The target was a DUF6892 domain-containing protein.

Target sequence: MPYILKEENIEEFVRKSEMDEFEEEDFGEFYPDDYEMVDKSGMFEDFRFKLVVLETLLGKNASFVEEFEKLTEKLEEKYDDYVFEIGNFVNPIIVEPILKFLENVKLTAEDLEKVDEICFDGGLEIYGILCPNWDGEDYLFQTHSVKGFEKLKNLKKVIFIACCDEELLDEFRENGIAVE

Starting minibinder sequence: SPEAALAYLEGFADYYGFDISRMRERLARKLERAKDEGPEAIEKVIRKEVRKLAGFLRRKMRSREAYELYGR

Predicted complex (target, then binder):
Amino acid sequence: MPYILKEENIEEFVRKSEMDEFEEEDFGEFYPDDYEMVDKSGMFEDFRFKLVVLETLLGKNASFVEEFEKLTEKLEEKYDDYVFEIGNFVNPIIVEPILKFLENVKLTAEDLEKVDEICFDGGLEIYGILCPNWDGEDYLFQTHSVKGFEKLKNLKKVIFIACCDEELLDEFRENGIAVE
Amino acid sequence: SPEAALAYLEGFADYYGFDISRMRERLARKLERAKDEGPEAIEKVIRKEVRKLAGFLRRKMRSREAYELYGR
């Protein structure tokens, strides 16, 4: 079960990790209740699929990218080395302010039109931004639904390496989208 | 050094054919902003980006190995 690190706890988390003062009960304060990652824009049924779409847009001047980069830079400036300290832990740690941003991204029609290719792969950069210590050994970012892909009017190709239920690939094929 | 580590990871990516162009563009932008702040700021940027690049390449390599094992 992933641990969700809230912004208000990042400073104390870093301090305890740097001082080697972490105890098991300290982690209890950082664990969320039954939190579930959700696309709050309503465009995609599966937040994990939304991440795959957002990944392809990181290099395409999509409407969210500038503010997303400002957020990540602000966190790194304010909480120096927090990414490194997360790397000391085995259990996946999700950075809550980044999660909340990504959950709330709303894509414009212009953004959606820029998506001509997506890639299902454990090596997506967006996964390491959201969860810096994810090692790719579990199903944390497995796509279980591609519902909403019909909004991607220019989608022509899907590259499949990992992190998607294989039966979902038929939905792309049935709509004339190449799967490689 | 952070510069040597960066060069190594870039060579690793080239050897295995992993696309790191977006990460190189981000690094270039951050280095440009750090240029006026001095060499300590530049080294800090490189160190942080090297850590992210290493994690990225590790996951890429892991996915490649799993894909080859299952014959796709």

All structures and changes in binding described here were predicted by computation, and none was measured.

Trial 1 made the substitution Tyr67→His in the starting binder and gave a predicted gain. In helix 3, histidine kept tyrosine's packing against target Ile161 and added a hydrogen bond to its backbone, the likely source of the benefit. This design became the reference, the best so far, against which further substitutions were made and judged.

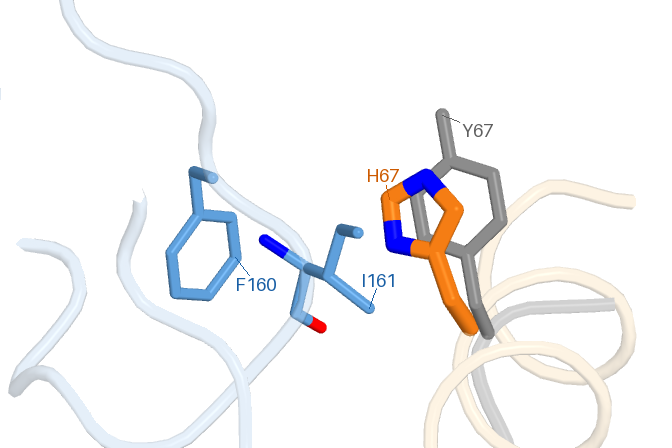
Tyr67→His beside target Phe160 and Ile161, with the old side chain gray, the new one orange and target residues blue. Here and below, any dashes link polar atoms that lie close in one sampled model; the text goes by what most predictions agree on, which may be fewer bonds.

Trial 2, Ser63→His, ranked lower than the reference and was dropped. This helix 3 serine had hydrogen-bonded to target Asp121 and the Gly122 backbone. Histidine instead lay against target Gly122, Gly136 and Ala162 and bonded to the Gly136 backbone, apparently too little compensation.

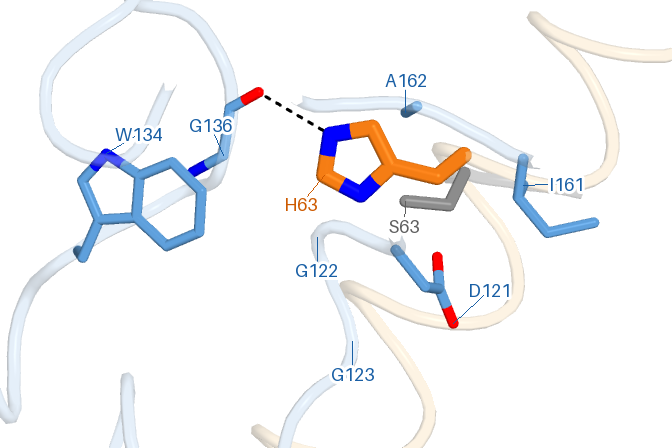
Ser63→His with target Asp121, Gly122, Gly136 and Ala162.

With Ser63→Phe in trial 3, predicted affinity rose. Phenylalanine also gave up serine's hydrogen bonds, but it reached target Trp134 and Cys163 as well as Gly122, Gly136 and Ala162. A large nonpolar ring seemed to fill this patch better than either polar side chain. Phe63 joined the reference.

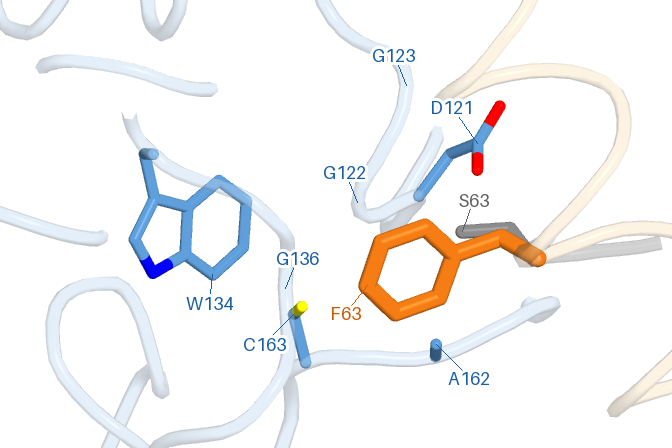
Ser63→Phe with target Gly122, Trp134, Gly136, Ala162 and Cys163.

Trial 4, Arg29→Ser in helix 2, left the prediction about level and was not kept. Salt bridges to target Glu69 and Glu73 disappeared, while binder Met23 settled against target Glu125. Those bridges may have been worth little, as is common for charge pairs exposed to water.

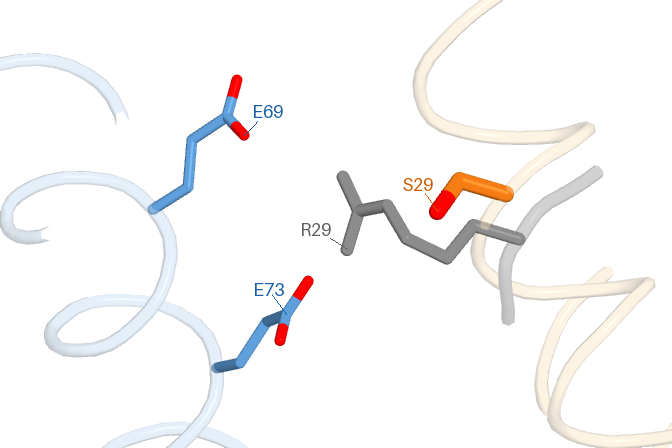
Arg29→Ser near target Glu69 and Glu73.

Trial 5 paired Arg26→Asn with Lys60→Tyr, for a large predicted loss. In the reference, which stayed in place, Arg26 in helix 2 formed a salt bridge with target Glu125, and Lys60 in helix 3 formed one with target Asp121. The variant could not be placed reliably. Removing both positive charges was a plausible cause, though their shares could not be separated.

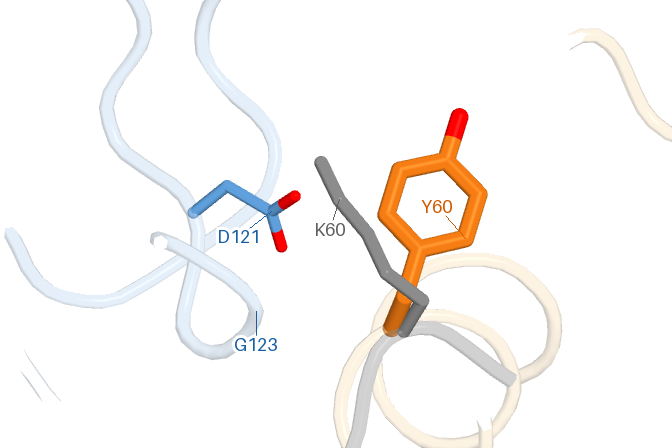
Lys60→Tyr near target Asp121 and Gly123.

In trial 6, Arg29→Asn ranked about even with the reference and was set aside. The bridges to target Glu69 and Glu73 again vanished, while binder Arg26 picked up Glu69 and binder Met23 met target Glu125. As with serine, the charge at position 29 appeared dispensable.

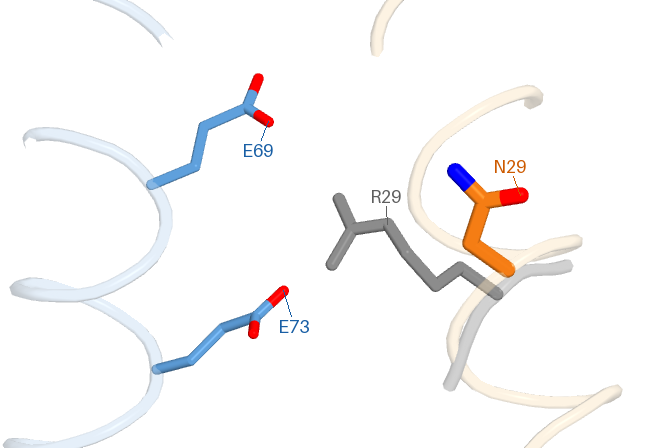
Arg29→Asn near target Glu69 and Glu73.

Trial 7 combined Lys60→Ser and Phe63→Tyr, came out far behind in the prediction and was discarded. It removed the charge that paired with target Asp121 and added a hydroxyl to the ring beside target Trp134. Either might have hurt, but no dependable binding arrangement emerged to show how.

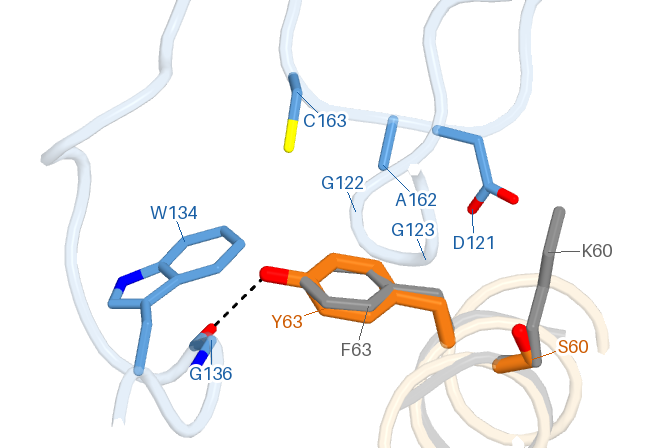
Lys60→Ser and Phe63→Tyr with target Asp121, Gly123, Trp134 and Ala162.

Met23→Arg and Arg59→Phe, in trial 8, made predicted affinity fall sharply, and neither was kept. Binder Met23 in helix 2 had only grazed target Glu125, whereas Arg59 in helix 3 had hydrogen-bonded to the backbone of target Gly122 and Leu124 and rested against Gly123 and Trp134. Phenylalanine cannot make those bonds, but the second substitution and an uncertain placement left that explanation tentative.

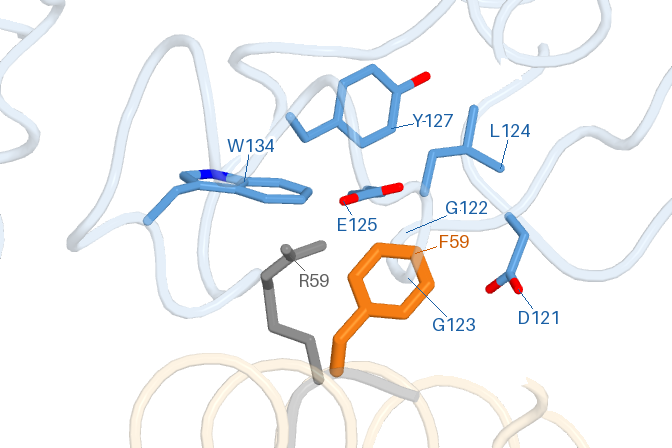
Arg59→Phe, overlaid on the earlier design's pose, with target Gly122, Gly123, Leu124 and Trp134.

Trial 9 introduced Lys48→Arg and Arg62→Lys in helix 3 and came out ahead in the prediction. Arg48 kept the salt bridge to target Asp80, while its packing and backbone hydrogen bond shifted from Asp80 to Glu76. Lys62 kept the bridge to target Glu137 and traded a bond to the Asp135 backbone for contact with Gly136. Binder Met23 also leaned onto target Glu125. Neither substitution could be credited alone, and both entered the reference.

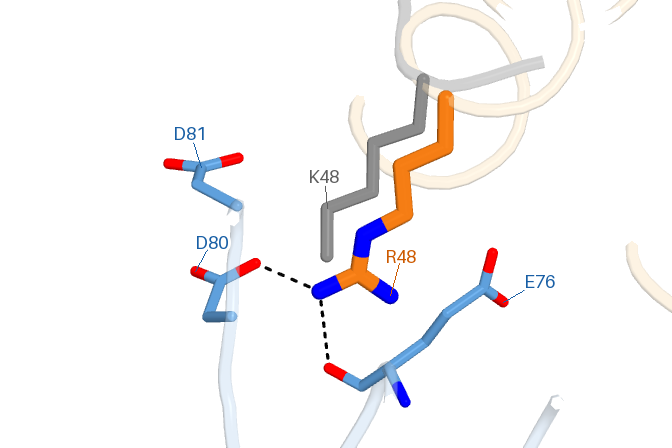
Lys48→Arg with target Glu76, Asp80 and Asp81.

Trial 10, the reversion Phe63→Ser, brought a predicted loss. Serine recovered its hydrogen bonds to target Asp121 and Gly122 but surrendered the ring's broad packing, which again looked more valuable. Phe63 stayed.

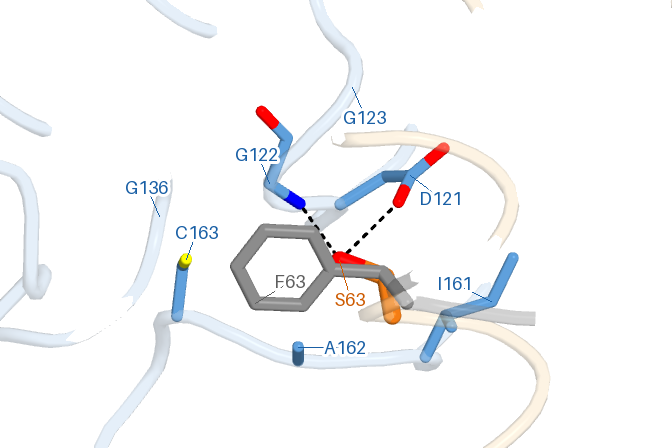
Phe63→Ser with target Asp121, Gly122, Ala162 and Cys163.

In trial 11, Phe63→His ranked far lower and was rejected. Histidine bonded to the backbone of target Gly136 but missed Trp134 and Cys163, and binder Arg48 lost its backbone bond to target Glu76. The smaller, more polar ring seemed a poor match for this patch.

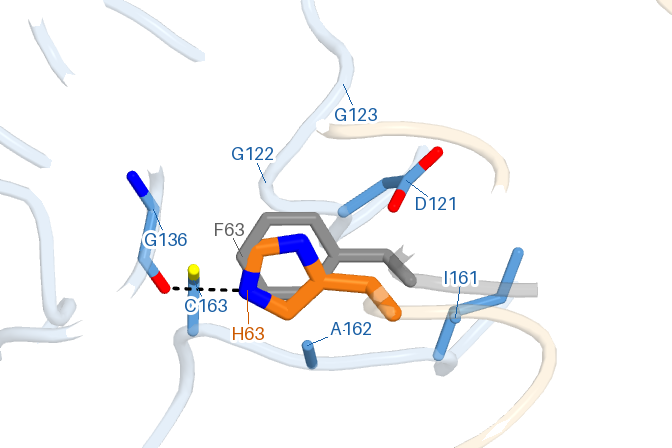
Phe63→His with target Gly122, Gly136, Ala162 and Cys163.

Trial 12 tested Arg59→Ser with Lys62→Asn, and predicted affinity fell steeply, leaving the reference unchanged. The complex was too uncertain for new contacts to be read. Serine was probably too short to reach the backbone of target Gly122 and Leu124, and asparagine lacked the charge to pair with target Glu137. Either could have contributed.

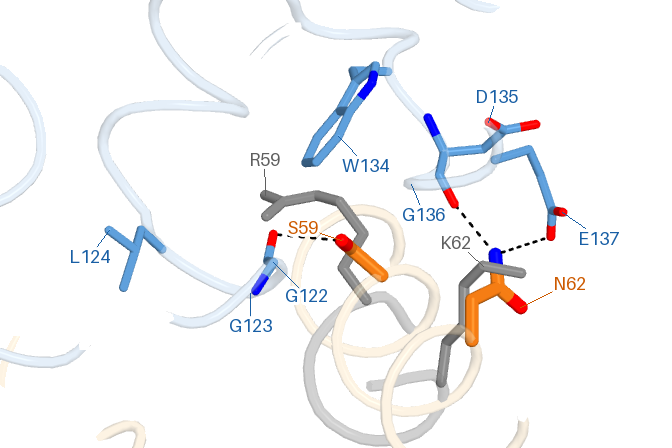
Arg59→Ser and Lys62→Asn with target Gly122, Leu124, Trp134 and Glu137.

Lys60→His, in trial 13, came out behind in the prediction and was not adopted. Histidine still touched target Gly123 and added a bond to its backbone, but the salt bridge to Asp121 became a hydrogen bond. A mostly neutral side chain presumably served that carboxylate less well than lysine.

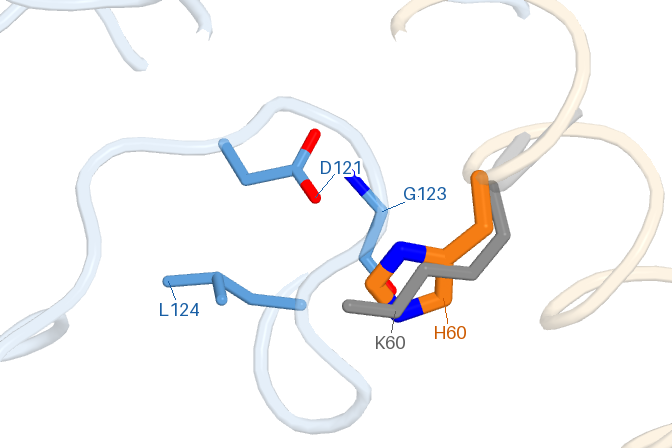
Lys60→His with target Asp121, Gly123 and Leu124.

Trial 14 joined Arg26→Leu to Phe63→Ser and ranked lower, so the reference stood. Leucine lay against target Glu69 in place of arginine's bridge to Glu125, and serine again exchanged ring packing for hydrogen bonds. Since Phe63→Ser alone had already given a predicted loss, the effect of Leu26 remained unclear.

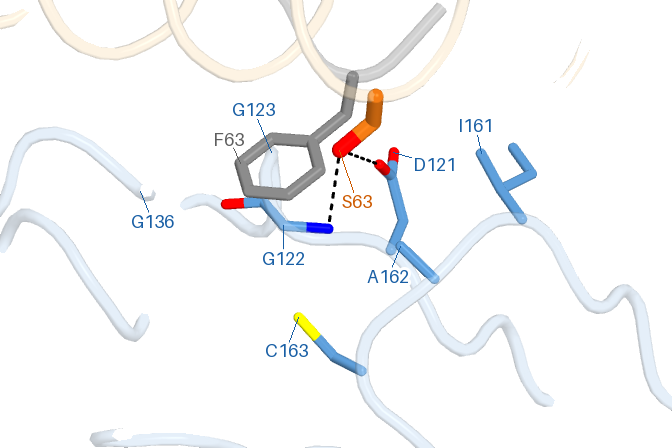
Phe63→Ser with target Asp121, Gly122, Gly136 and Ala162.

In trial 15, Arg33→Gly and Phe56→Leu produced little predicted change and were not carried forward. Helix 2 lost a salt bridge to target Glu73, while Leu56 in helix 3 kept contact with target Glu125 and extended it to Gly123 and Leu124. Both effects may have been small, or they may have cancelled.

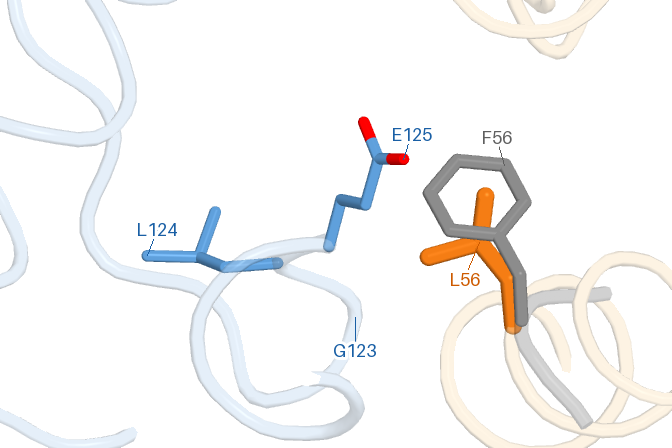
Phe56→Leu with target Gly123, Leu124 and Glu125.

Trial 16, Lys60→Thr, gave a large predicted loss, and lysine was retained. Threonine hydrogen-bonded to target Asp121 but had neither the salt bridge nor the packing against Gly123. Histidine had preserved that packing and lost less, suggesting that both charge and reach mattered.

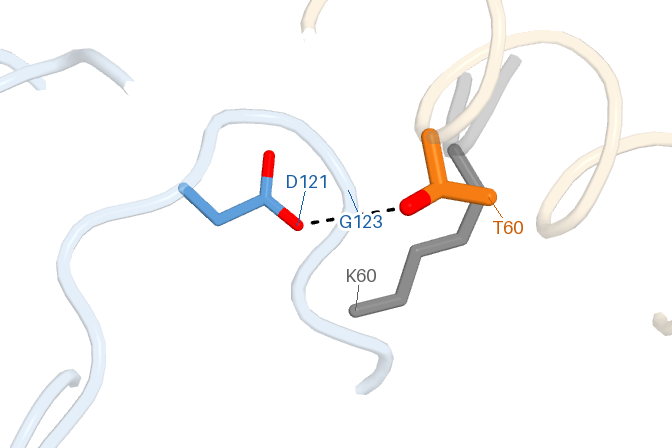
Lys60→Thr near target Asp121 and Gly123.

Phe63→Tyr and His67→Tyr together ranked far lower in trial 17 and were dropped. Tyr63 gained a bond to the backbone of target Gly136 but lost contact with Trp134, as His63 had. Tyr67 touched target Ile161 without bonding to its backbone. That undid an earlier predicted gain, so the decline could not be assigned to position 63 alone.

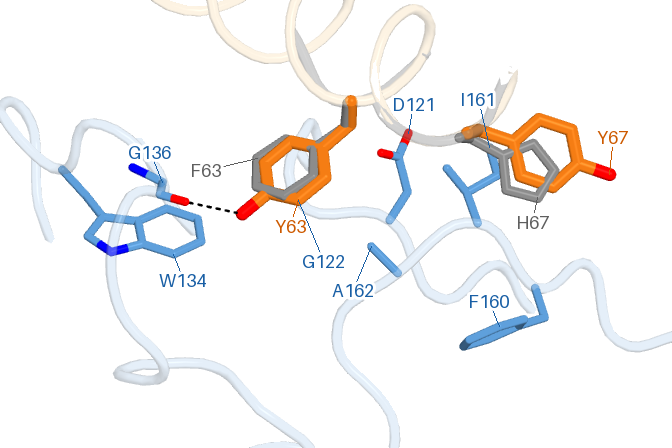
Phe63→Tyr and His67→Tyr with target Trp134, Gly136, Ile161 and Ala162.

With Met23→Arg and Gly55→Pro in trial 18, predicted affinity fell far below that of the reference, and neither was retained. Binder Met23 had rested on target Glu125, while binder Gly55 made no lasting contact. No trustworthy arrangement was found for the variant. Proline may have distorted helix 3, but Arg23 was never tested alone and could also have been harmful.

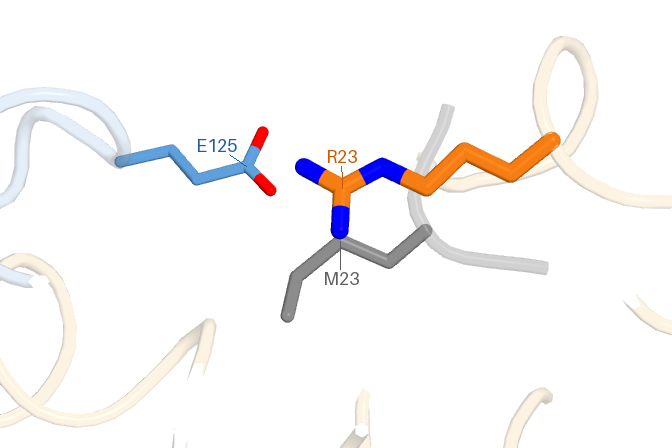
Met23→Arg, overlaid on the earlier design's pose, near target Glu125.

The best design was the reference from trial 9, carrying Lys48→Arg, Arg62→Lys, Ser63→Phe and Tyr67→His. It ranked far higher than the starting binder, with a confidently predicted interface.

Final sequence: SPEAALAYLEGFADYYGFDISRMRERLARKLERAKDEGPEAIEKVIRREVRKLAGFLRRKMKFREAHELYGR

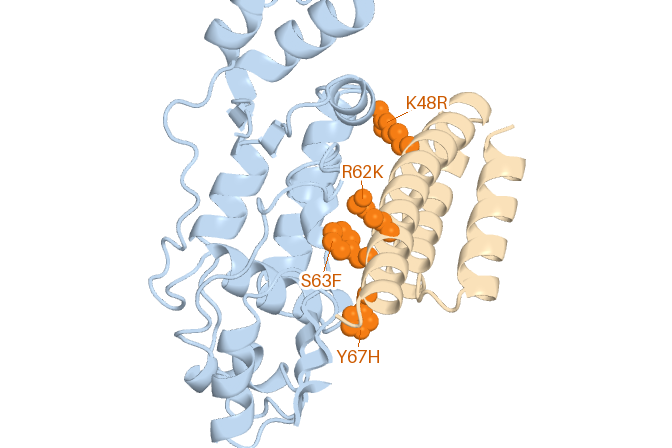
The final complex, with the target pale blue, the binder pale orange and side chains that differ from the start as orange spheres.

Against this acidic target surface, the predictions favored a positively charged binder whose helix 3 carried the most sensitive contacts. Single substitutions supported a nonpolar phenylalanine at 63 for the target patch around Trp134 and Cys163, a long, positive lysine at 60 for target Asp121, and a histidine at 67 to hydrogen-bond to the backbone of target Ile161. Paired substitutions gave less direct support to arginine at 59 for the target backbone at Gly122 and Leu124, and to Arg48 with Lys62 for target Asp80 and Glu137.

In helix 2, position 29 tolerated losing its charge, as did 33 when Leu56 accompanied the change, so a salt bridge alone did not mark a position as essential. The predictions disfavored serine or histidine at 63 and histidine or threonine at 60, even though each formed hydrogen bonds. Tyrosine at 63, arginine at 23, proline at 55 and the removal of Arg26 or Arg59 appeared only in pairs that ranked lower, and so warranted caution.